Researcher: The target is a DUF721 domain-containing protein from a Verrucomicrobiota bacterium: MRLGLREGLHESEVIEAWSKIVGEFIAAHFAPVALREGILYVRVLQPALHYELEQISKIEILRKPKQRFGTKTIRDVRFRVG

The starting antibody Fv, numbered sequentially along each chain, is: VH: QVQLVQSGAEVKKPGASVKVSCKASGYTFTDYYMHWVRQAPGQGLEWMGYIEPDDGLTKYHQNFKDRVTMTRDTSISTAYMELSRLRSDDTAVYYCARSKGTGIFDLAAAYWGQGTTVTVSS VL: DIVMSQSPSSLSASVGDRVTITCKSSQSVTYPGFGTSFLAWYQQKPGKSPKLLIYWASTLQSGVPDRFSGSGSGTDFTLTISSLQPEDFATYYCQQDYSGSTFGQGTKLEIK

Folding the sequences together gives this model.
């Protein structure tokens, strides 16, 4: 865990608590990789995910962490395949 | 472990309201959805809705939307379901049930209360 | 509302039999391009609370014997009991939780 940076602390908290925050299903298909300038970068673990499922999951992936950490800390989510 | 203990049986007249409680233990109450499901005598299961205890957000089945209120008190890990304007066909066993997991895709009802019998009779 | 229709409404079987119960939804409960259907199976014995057997159509709940299995996708789902045991005589319900939630009307499994 990085010390001394607020964003680094929240990044570590999100990564450590991921499955508890987003639930078993989302955690099996999406993994957090970074939190930078309020953007949570999330890796998609299945290469052929349907666009609609990604949009539905984005709502939940954004809602739960925002609820726990605050909207100033997490304001958007970006997906990567890979 | 996970335990859901419901309030006792109720006898009500038509037009009254009933409020059933469900006290949770053995897990972090605010992390999981709480469903309410009822079963009339000799009939199948009927989903009434759920509540998210952390923020109090609810989703109700359309058949109950105008008569049901689901609430919770997080300080005592207790969920409530209130059904108003009772009719004789509201006679049923009412269950609370906790979701399998913490996310919107993990909603299967993995843990159930013992049920509360509500009888509505003239 | 997504209507869940179970078949048969009741059946009789003997210990050791292979039993199949079907559940059909009025709309797909599976997202395209994703292999998981939001369909669960429950067992209920008289006077008792329901017990979760299977979730996500085919995932066995912890503590449930592996003679229970679920299959299907889209709108057509099956619960199979590979070798019926005396304790399996109960009523079985399917449930979708894709859009709100609805239960099937139930299938009563009786001893022959």
């Amino acid at each position: 865990m990085r010390l001394g940076l607020r964003e680094g602390l929240h990044e570590s908290e999100v990564i450590e608590a991921w499955s508890k925050i987003v639930g078993e299903f989302i955690a099996a298909h999406f993994a957090p990789v970074a939190l930078r300038e309020g953007i949570l970068y999330v890796r998609v673990l299945q290469p052929a995910l349907h666009y609609e499922l990604e949009q539905i999951s984005k709502i939940e992936i954004l809602r739960k962490p925002k609820q726990r950490f605050g909207t100033k800390t997490i304001r958007d989510v970006r997906f990567r395949v890979g | 472990q996970v335990q859901l203990v419901q309030s006792g049986a109720e006898v009500k007249k038509p037009g009254a309201s009933v409020k059933v409680s469900c006290k949770a233990s053995g897990y972090t109450f605010t992390d999981y959805y709480m469903h309410w499901v009822r079963q009339a005598p000799g009939q199948g299961l009927e989903w009434m809705g759920y509540i998210e205890p952390d923020d109090g957000l609810t989703k109700y089945h359309q058949n109950f939307k105008d008569r049901v209120t689901m609430t919770r008190d997080t300080s005592i890990s207790t969920a409530y379901m209130e059904l108003s304007r009772l009719r004789s066909d509201d006679t049923a066993v009412y269950y609370c049930a906790r979701s399998k997991g913490t996310g919107i895709f993990d909603l299967a009802a993995a843990y159930w209360g013992q049920g509360t019998t509500v009888t509505v009779s003239s | 509302d997504i209507v869940m229709s179970q078949s048969p409404s009741s059946l009789s079987a003997s210990v050791g039999d292979r039993v199949t119960i079907t559940c059909k939804s009025s709309q797909s409960v599976t997202y395209p391009g994703f292999g998981t259907s939001f369909l669960a199976w429950y067992q209920q014995k008289p006077g008792k609370s329901p017990k979760l057997l299977i979730y996500w159509a085919s995932t066995l709940q912890s503590g449930v014997p592996d003679r229970f299995s679920g299959s299907g996708s889209g709108t057509d789902f099956t619960l199979t009991i590979s070798s019926l045991q005396p304790e399996d005589f109960a009523t079985y319900y399917c449930q979708q939780d894709y859009s709100g939630s609805t239960f099937g009307q139930g299938t009563k499994l009786e001893i022959k």

Modeller: All structures and outcomes here are computed predictions, not measurements.

Researcher: VH I104, in CDR-H3, rests against target E60. What does VH I104V do?

Modeller: The modelled interaction stays about the same, so the starting Fv remains the working design. Valine still reaches E60, suggesting that the extra carbon matters little here. Nearby, VH D55 loses its salt bridge to target R63.

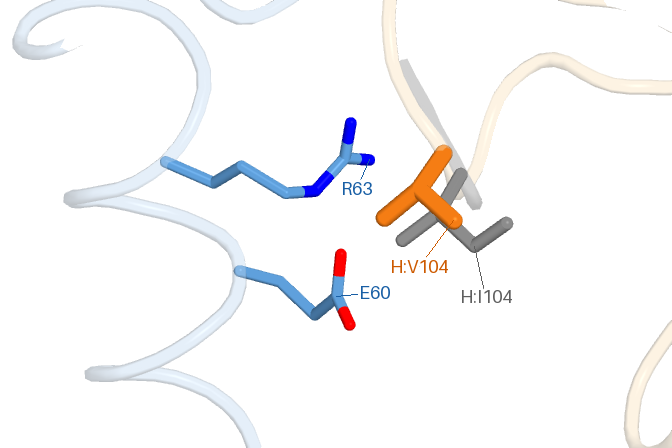
VH I104V is shown with the old side chain gray, the new one orange, and target E60 and R63 blue. Each close-up shows one of several predicted models, with close polar atoms joined by dashes; only those that persist from model to model count as bonds in the text.

Researcher: VH T102 hydrogen-bonds to the target backbone at K20 and G23. What about changing it along with that isoleucine, in VH T102K + I104P?

Modeller: Predicted strength is essentially unchanged, and neither substitution is kept. Lysine lies against target K20 and proline against I26 and E60, while VH D31 loses its salt bridge to K20. New packing may offset the lost polar contacts.

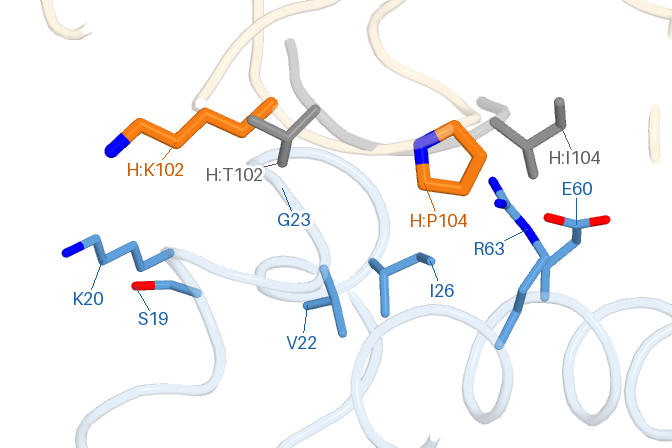
VH T102K + I104P appears with target residues including K20, G23, I26 and E60.

Researcher: VH K100, also in CDR-H3, forms a salt bridge with target E24. How does VH K100R fare?

Modeller: The modelled interaction gets stronger, making this the working design. Arginine keeps the bridge, and its broad, charged tip may suit the carboxylate better. Contacts shift elsewhere too: VH F105 gains target L53 and VL Y31 gains target E52, while VH D31 and VH Y33 lose their bonds to target K20 and R63. The benefit could be partly indirect.

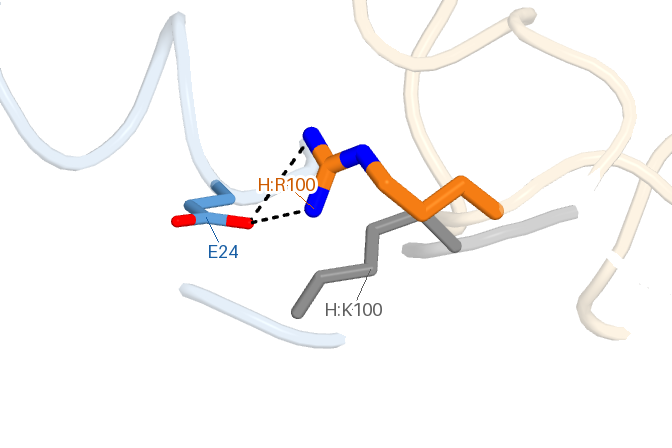
VH K100R is drawn beside target E24.

Researcher: VH I104 touches target E60, and VH F105 nestles among target F25, I26, L53, I56 and S57. In CDR-L1, VL F34 meets target F25, H29, Q46, L49 and L53. What happens with VH I104N + VH F105A + VL F34E?

Modeller: A far weaker modelled interaction results, and the design is dropped. The antibody cannot be placed reliably, so its new contacts are unknown. Removing two rings and bringing a charge to a largely hydrophobic surface probably hurts, but the effects cannot be separated.

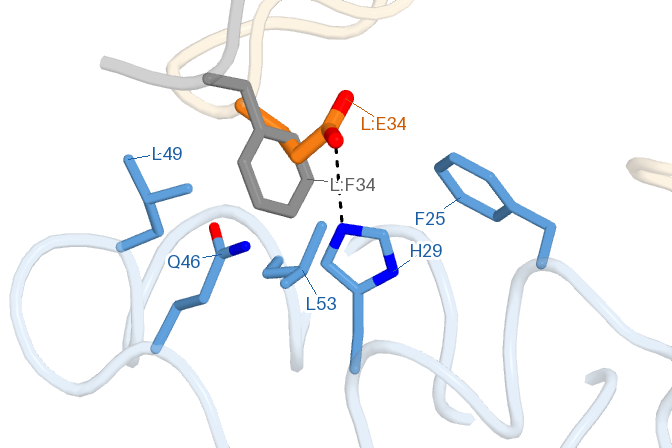
VL F34E is shown with target F25, H29, Q46, L49 and L53.

Researcher: In CDR-H2, VH E52 pairs with target R63 and K64 but sits near the negative E60. VH D106 lies against target G23 and E24 and hydrogen-bonds to the backbone of E24 and F25. What about VH E52D + D106S?

Modeller: The modelled interaction gets weaker, so the working design stands. VH D52 keeps both salt bridges, and its neighbours gain polar contacts, but serine only grazes target E24. Aspartate suits the exposed backbone amides at the start of a helix, so losing VH D106 is the likelier cost.

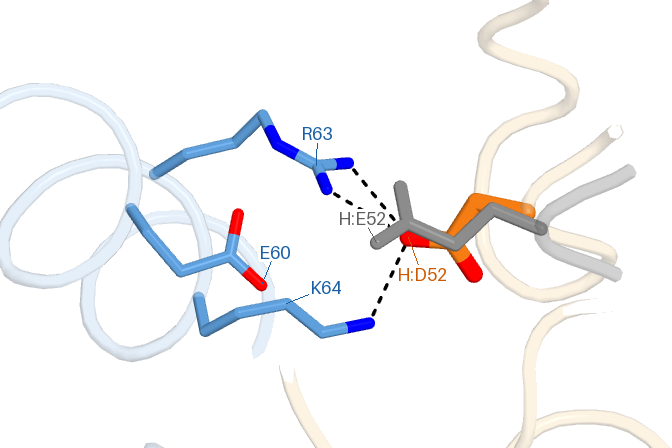
VH E52D appears with target E60, R63 and K64.

Researcher: VH D54 only brushes target Q67. What does VH D54G do?

Modeller: It makes no appreciable difference to predicted strength and is not adopted. Glycine is just as peripheral, which may explain why. VH Y33 gains a hydrogen bond to target K64, while VH D55 loses one to Q67.

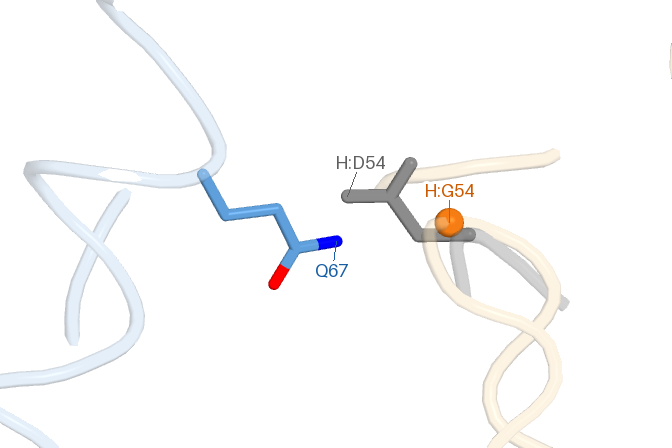
VH D54G is drawn near target Q67.

Researcher: VL P32, in CDR-L1, leans on target H50. And VL P32Y?

Modeller: The modelled interaction holds about level, leaving the working design as it is. Tyrosine gives up H50 and hardly reaches target E52. VH D31 regains its bridge to target K20, but VH F105 and VL Y31 lose target L53, so the shifts may cancel.

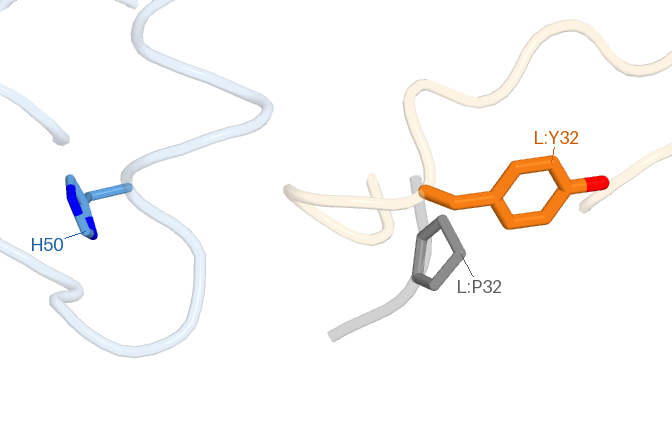
VL P32Y is shown beside target H50.

Researcher: VL F38 contacts target F25, VL F34 covers the patch around F25 and L53, and VL P32 meets target H50. What comes of VL P32R + F34L + F38P?

Modeller: The modelled interaction becomes much weaker, and the set is discarded. No dependable binding arrangement emerges. Lost aromatic packing or a loop distorted by the new proline could be responsible, but no single substitution can be blamed.

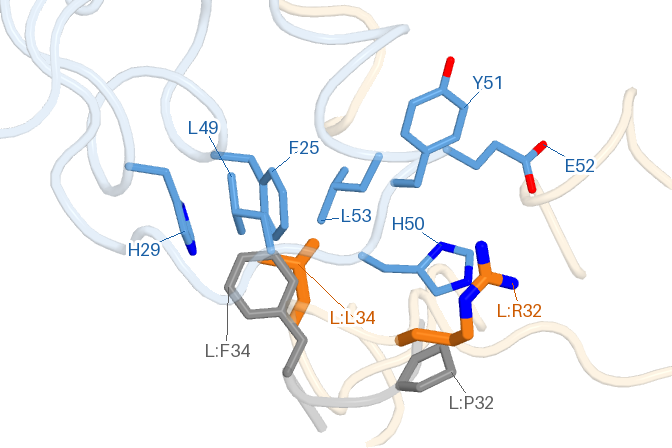
VL P32R + F34L is overlaid on the earlier design's pose, with target residues including F25, H50 and L53.

Researcher: VH E52 bridges to target R63 and K64, VH D54 skims Q67, and VH I104 touches E60. What if we combine VH E52D + D54G + I104V?

Modeller: Together they strengthen the modelled interaction, and all three enter the working design. VH D52 retains both bridges without the close approach to target E60, and the VH V104 backbone hydrogen-bonds to E60. VH Y33 bonds to target E60 and R63, and VH D31 pairs with target R68. The shorter acid plausibly eases repulsion, though VH E52D has no standalone comparison.

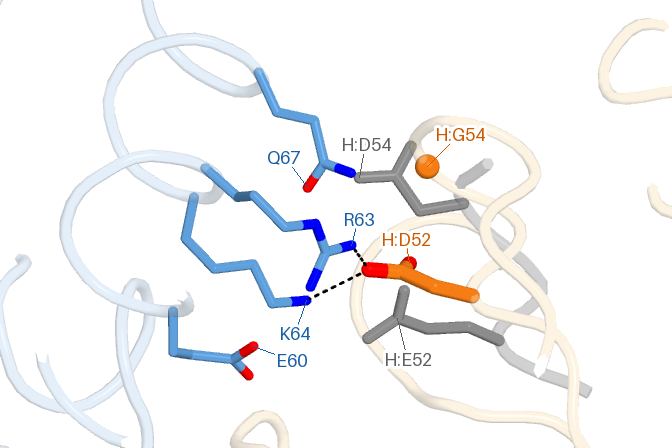
VH E52D + D54G appears with target E60, R63, K64 and Q67.

Researcher: VH G103 lightly touches target V22, G23 and E60, while VH D106 holds the backbone of target E24 and F25. How does VH G103F + D106W do?

Modeller: Predicted binding is far weaker, so neither is retained. The placement is too uncertain to read contacts from. Two bulky rings may crowd CDR-H3 against the target, and tryptophan cannot accept hydrogen bonds as aspartate does.

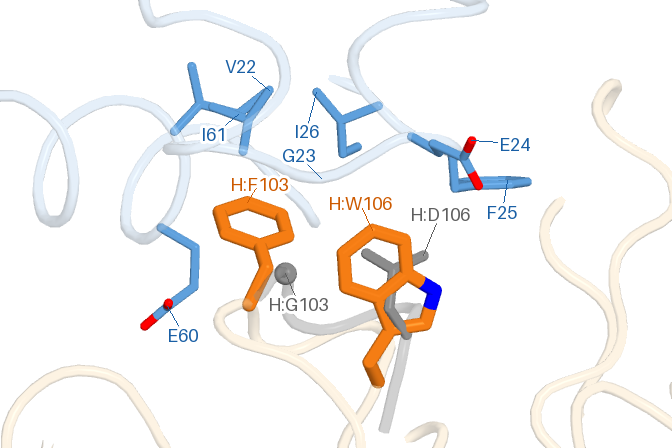
VH G103F + D106W is shown with target residues including V22, G23, E24, F25 and E60.

Researcher: In CDR-H1, VH Y33 hydrogen-bonds to target E60 and R63. VH T102 bonds to target K20, G23 and K64, and VL F34 now touches target H29, L49 and L53. What about VH Y33N + VH T102W + VL F34Q?

Modeller: This weakens the modelled interaction and is set aside. Asparagine makes no lasting contact. Tryptophan spreads over target I21, V22, G23, K64 and R68, and glutamine bonds to target Q46 and the A48 backbone. However, VH D106 loses its backbone hydrogen bonds, and the losses seem to outweigh the additions.

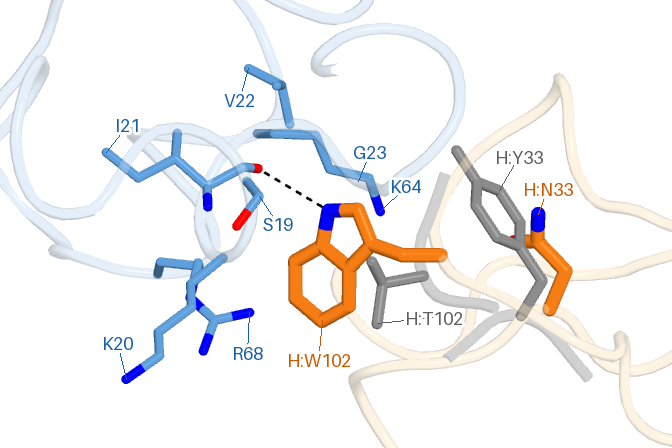
VH Y33N + T102W is drawn with target residues including K20, I21, K64 and R68.

Researcher: VH L57, in CDR-H2, lies against target R63, and VL Y31 against target H50, E52 and L53. What follows from VH L57W + VL Y31L?

Modeller: The modelled interaction gets much weaker, and the working design is unchanged. Tryptophan still meets R63, but leucine scarcely reaches target E52 and L53, and VH D31 loses its bridge to target R68. Losing tyrosine's broad ring is a plausible cause, although the tryptophan may contribute.

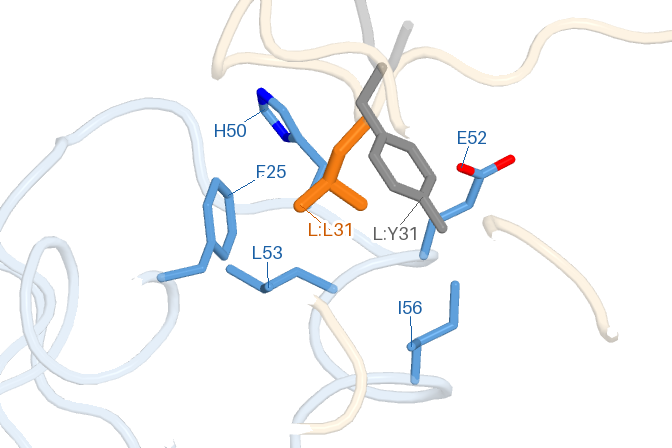
VL Y31L appears with target F25, H50, E52, L53 and I56.

Researcher: VH D52 forms salt bridges with target R63 and K64, and VH D55 with R63. What about VH D52T + D55W?

Modeller: Predicted binding weakens sharply, so the pair is dropped. Threonine has no stable partner, while tryptophan lies along target R63 and Q67 and hydrogen-bonds to Q67. The VH D31 bridge also goes. Packing apparently cannot replace negative charge opposite this basic patch.

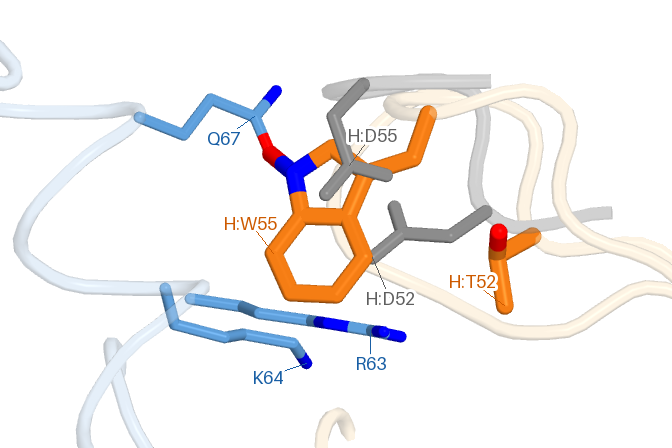
VH D52T + D55W is shown with target R63, K64 and Q67.

Researcher: VH F105 sits among target F25, I26, L53, I56 and S57. What does VH F105V do alone?

Modeller: It makes the modelled interaction far weaker, so phenylalanine stays. Valine reaches only F25 and I26, and contacts made by VH D31, VH T102 and VL Y31 disappear. Being hydrophobic seems insufficient: the side chain probably has to span both target helices.

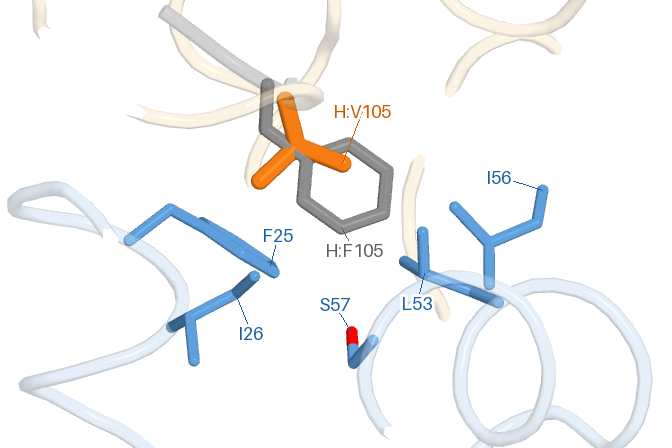
VH F105V is drawn among target F25, I26, L53, I56 and S57.

Researcher: VH V104 contacts target E60, and VL F34 rests on target H29, L49 and L53. How does VH V104I + VL F34L fare?

Modeller: The modelled interaction gets stronger, and both join the working design. Isoleucine keeps the packing and backbone bond to E60, while leucine trades target L49 for F25. VH D55 regains target Q67 and VH D106 regains packing with target E24, though the VH D31 bridge is lost. Since isoleucine and valine were comparable earlier, a better fit by leucine is plausible, but its effect is not isolated.

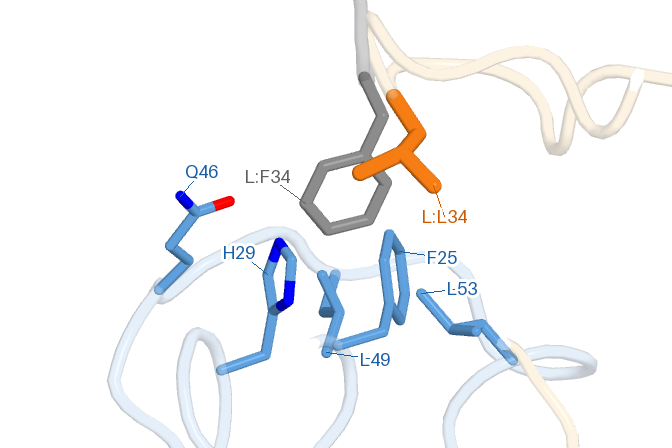
VL F34L appears with target F25, H29, Q46, L49 and L53.

Researcher: Which design is best overall?

Modeller: That one, with a far stronger modelled interaction than the start. It carries VH E52D + VH D54G + VH K100R + VL F34L: VH: QVQLVQSGAEVKKPGASVKVSCKASGYTFTDYYMHWVRQAPGQGLEWMGYIDPGDGLTKYHQNFKDRVTMTRDTSISTAYMELSRLRSDDTAVYYCARSRGTGIFDLAAAYWGQGTTVTVSS VL: DIVMSQSPSSLSASVGDRVTITCKSSQSVTYPGLGTSFLAWYQQKPGKSPKLLIYWASTLQSGVPDRFSGSGSGTDFTLTISSLQPEDFATYYCQQDYSGSTFGQGTKLEIK

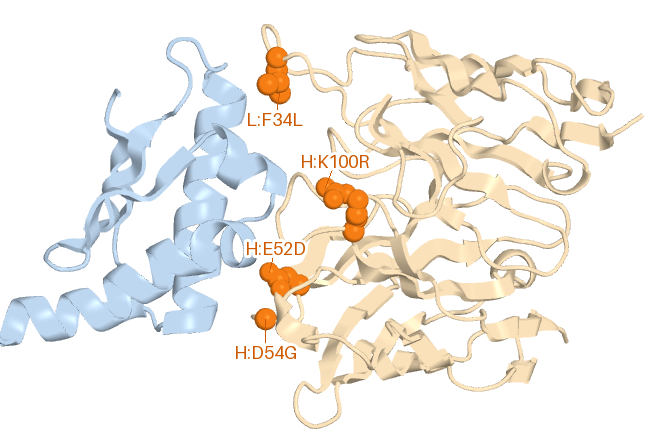
The whole final complex shows the target in pale blue, the binder in pale orange, and side chains differing from the start as orange spheres.

Researcher: What does this target want from a binder?

Modeller: The predictions favor hydrophobic coverage around target F25 and L53, with aromatic rings at VH F105 and VL Y31, supported by VL L34, F38 and W56. They also favor complementary charges: arginine at VH 100 facing target E24, and aspartates at VH 52 and 55 facing the R63 and K64 patch. VH D106 and T102 hydrogen-bond to the target backbone, and VH Y33 to target E60 and R63.

VH 54, VH 104 and VL 32 tolerate some variation. The predictions argue against shrinking VH F105. Less directly, the combined substitutions argue against shrinking VL Y31, making VL 34 polar, removing the acids at VH 52, 55 or 106, and crowding CDR-H3 with extra rings.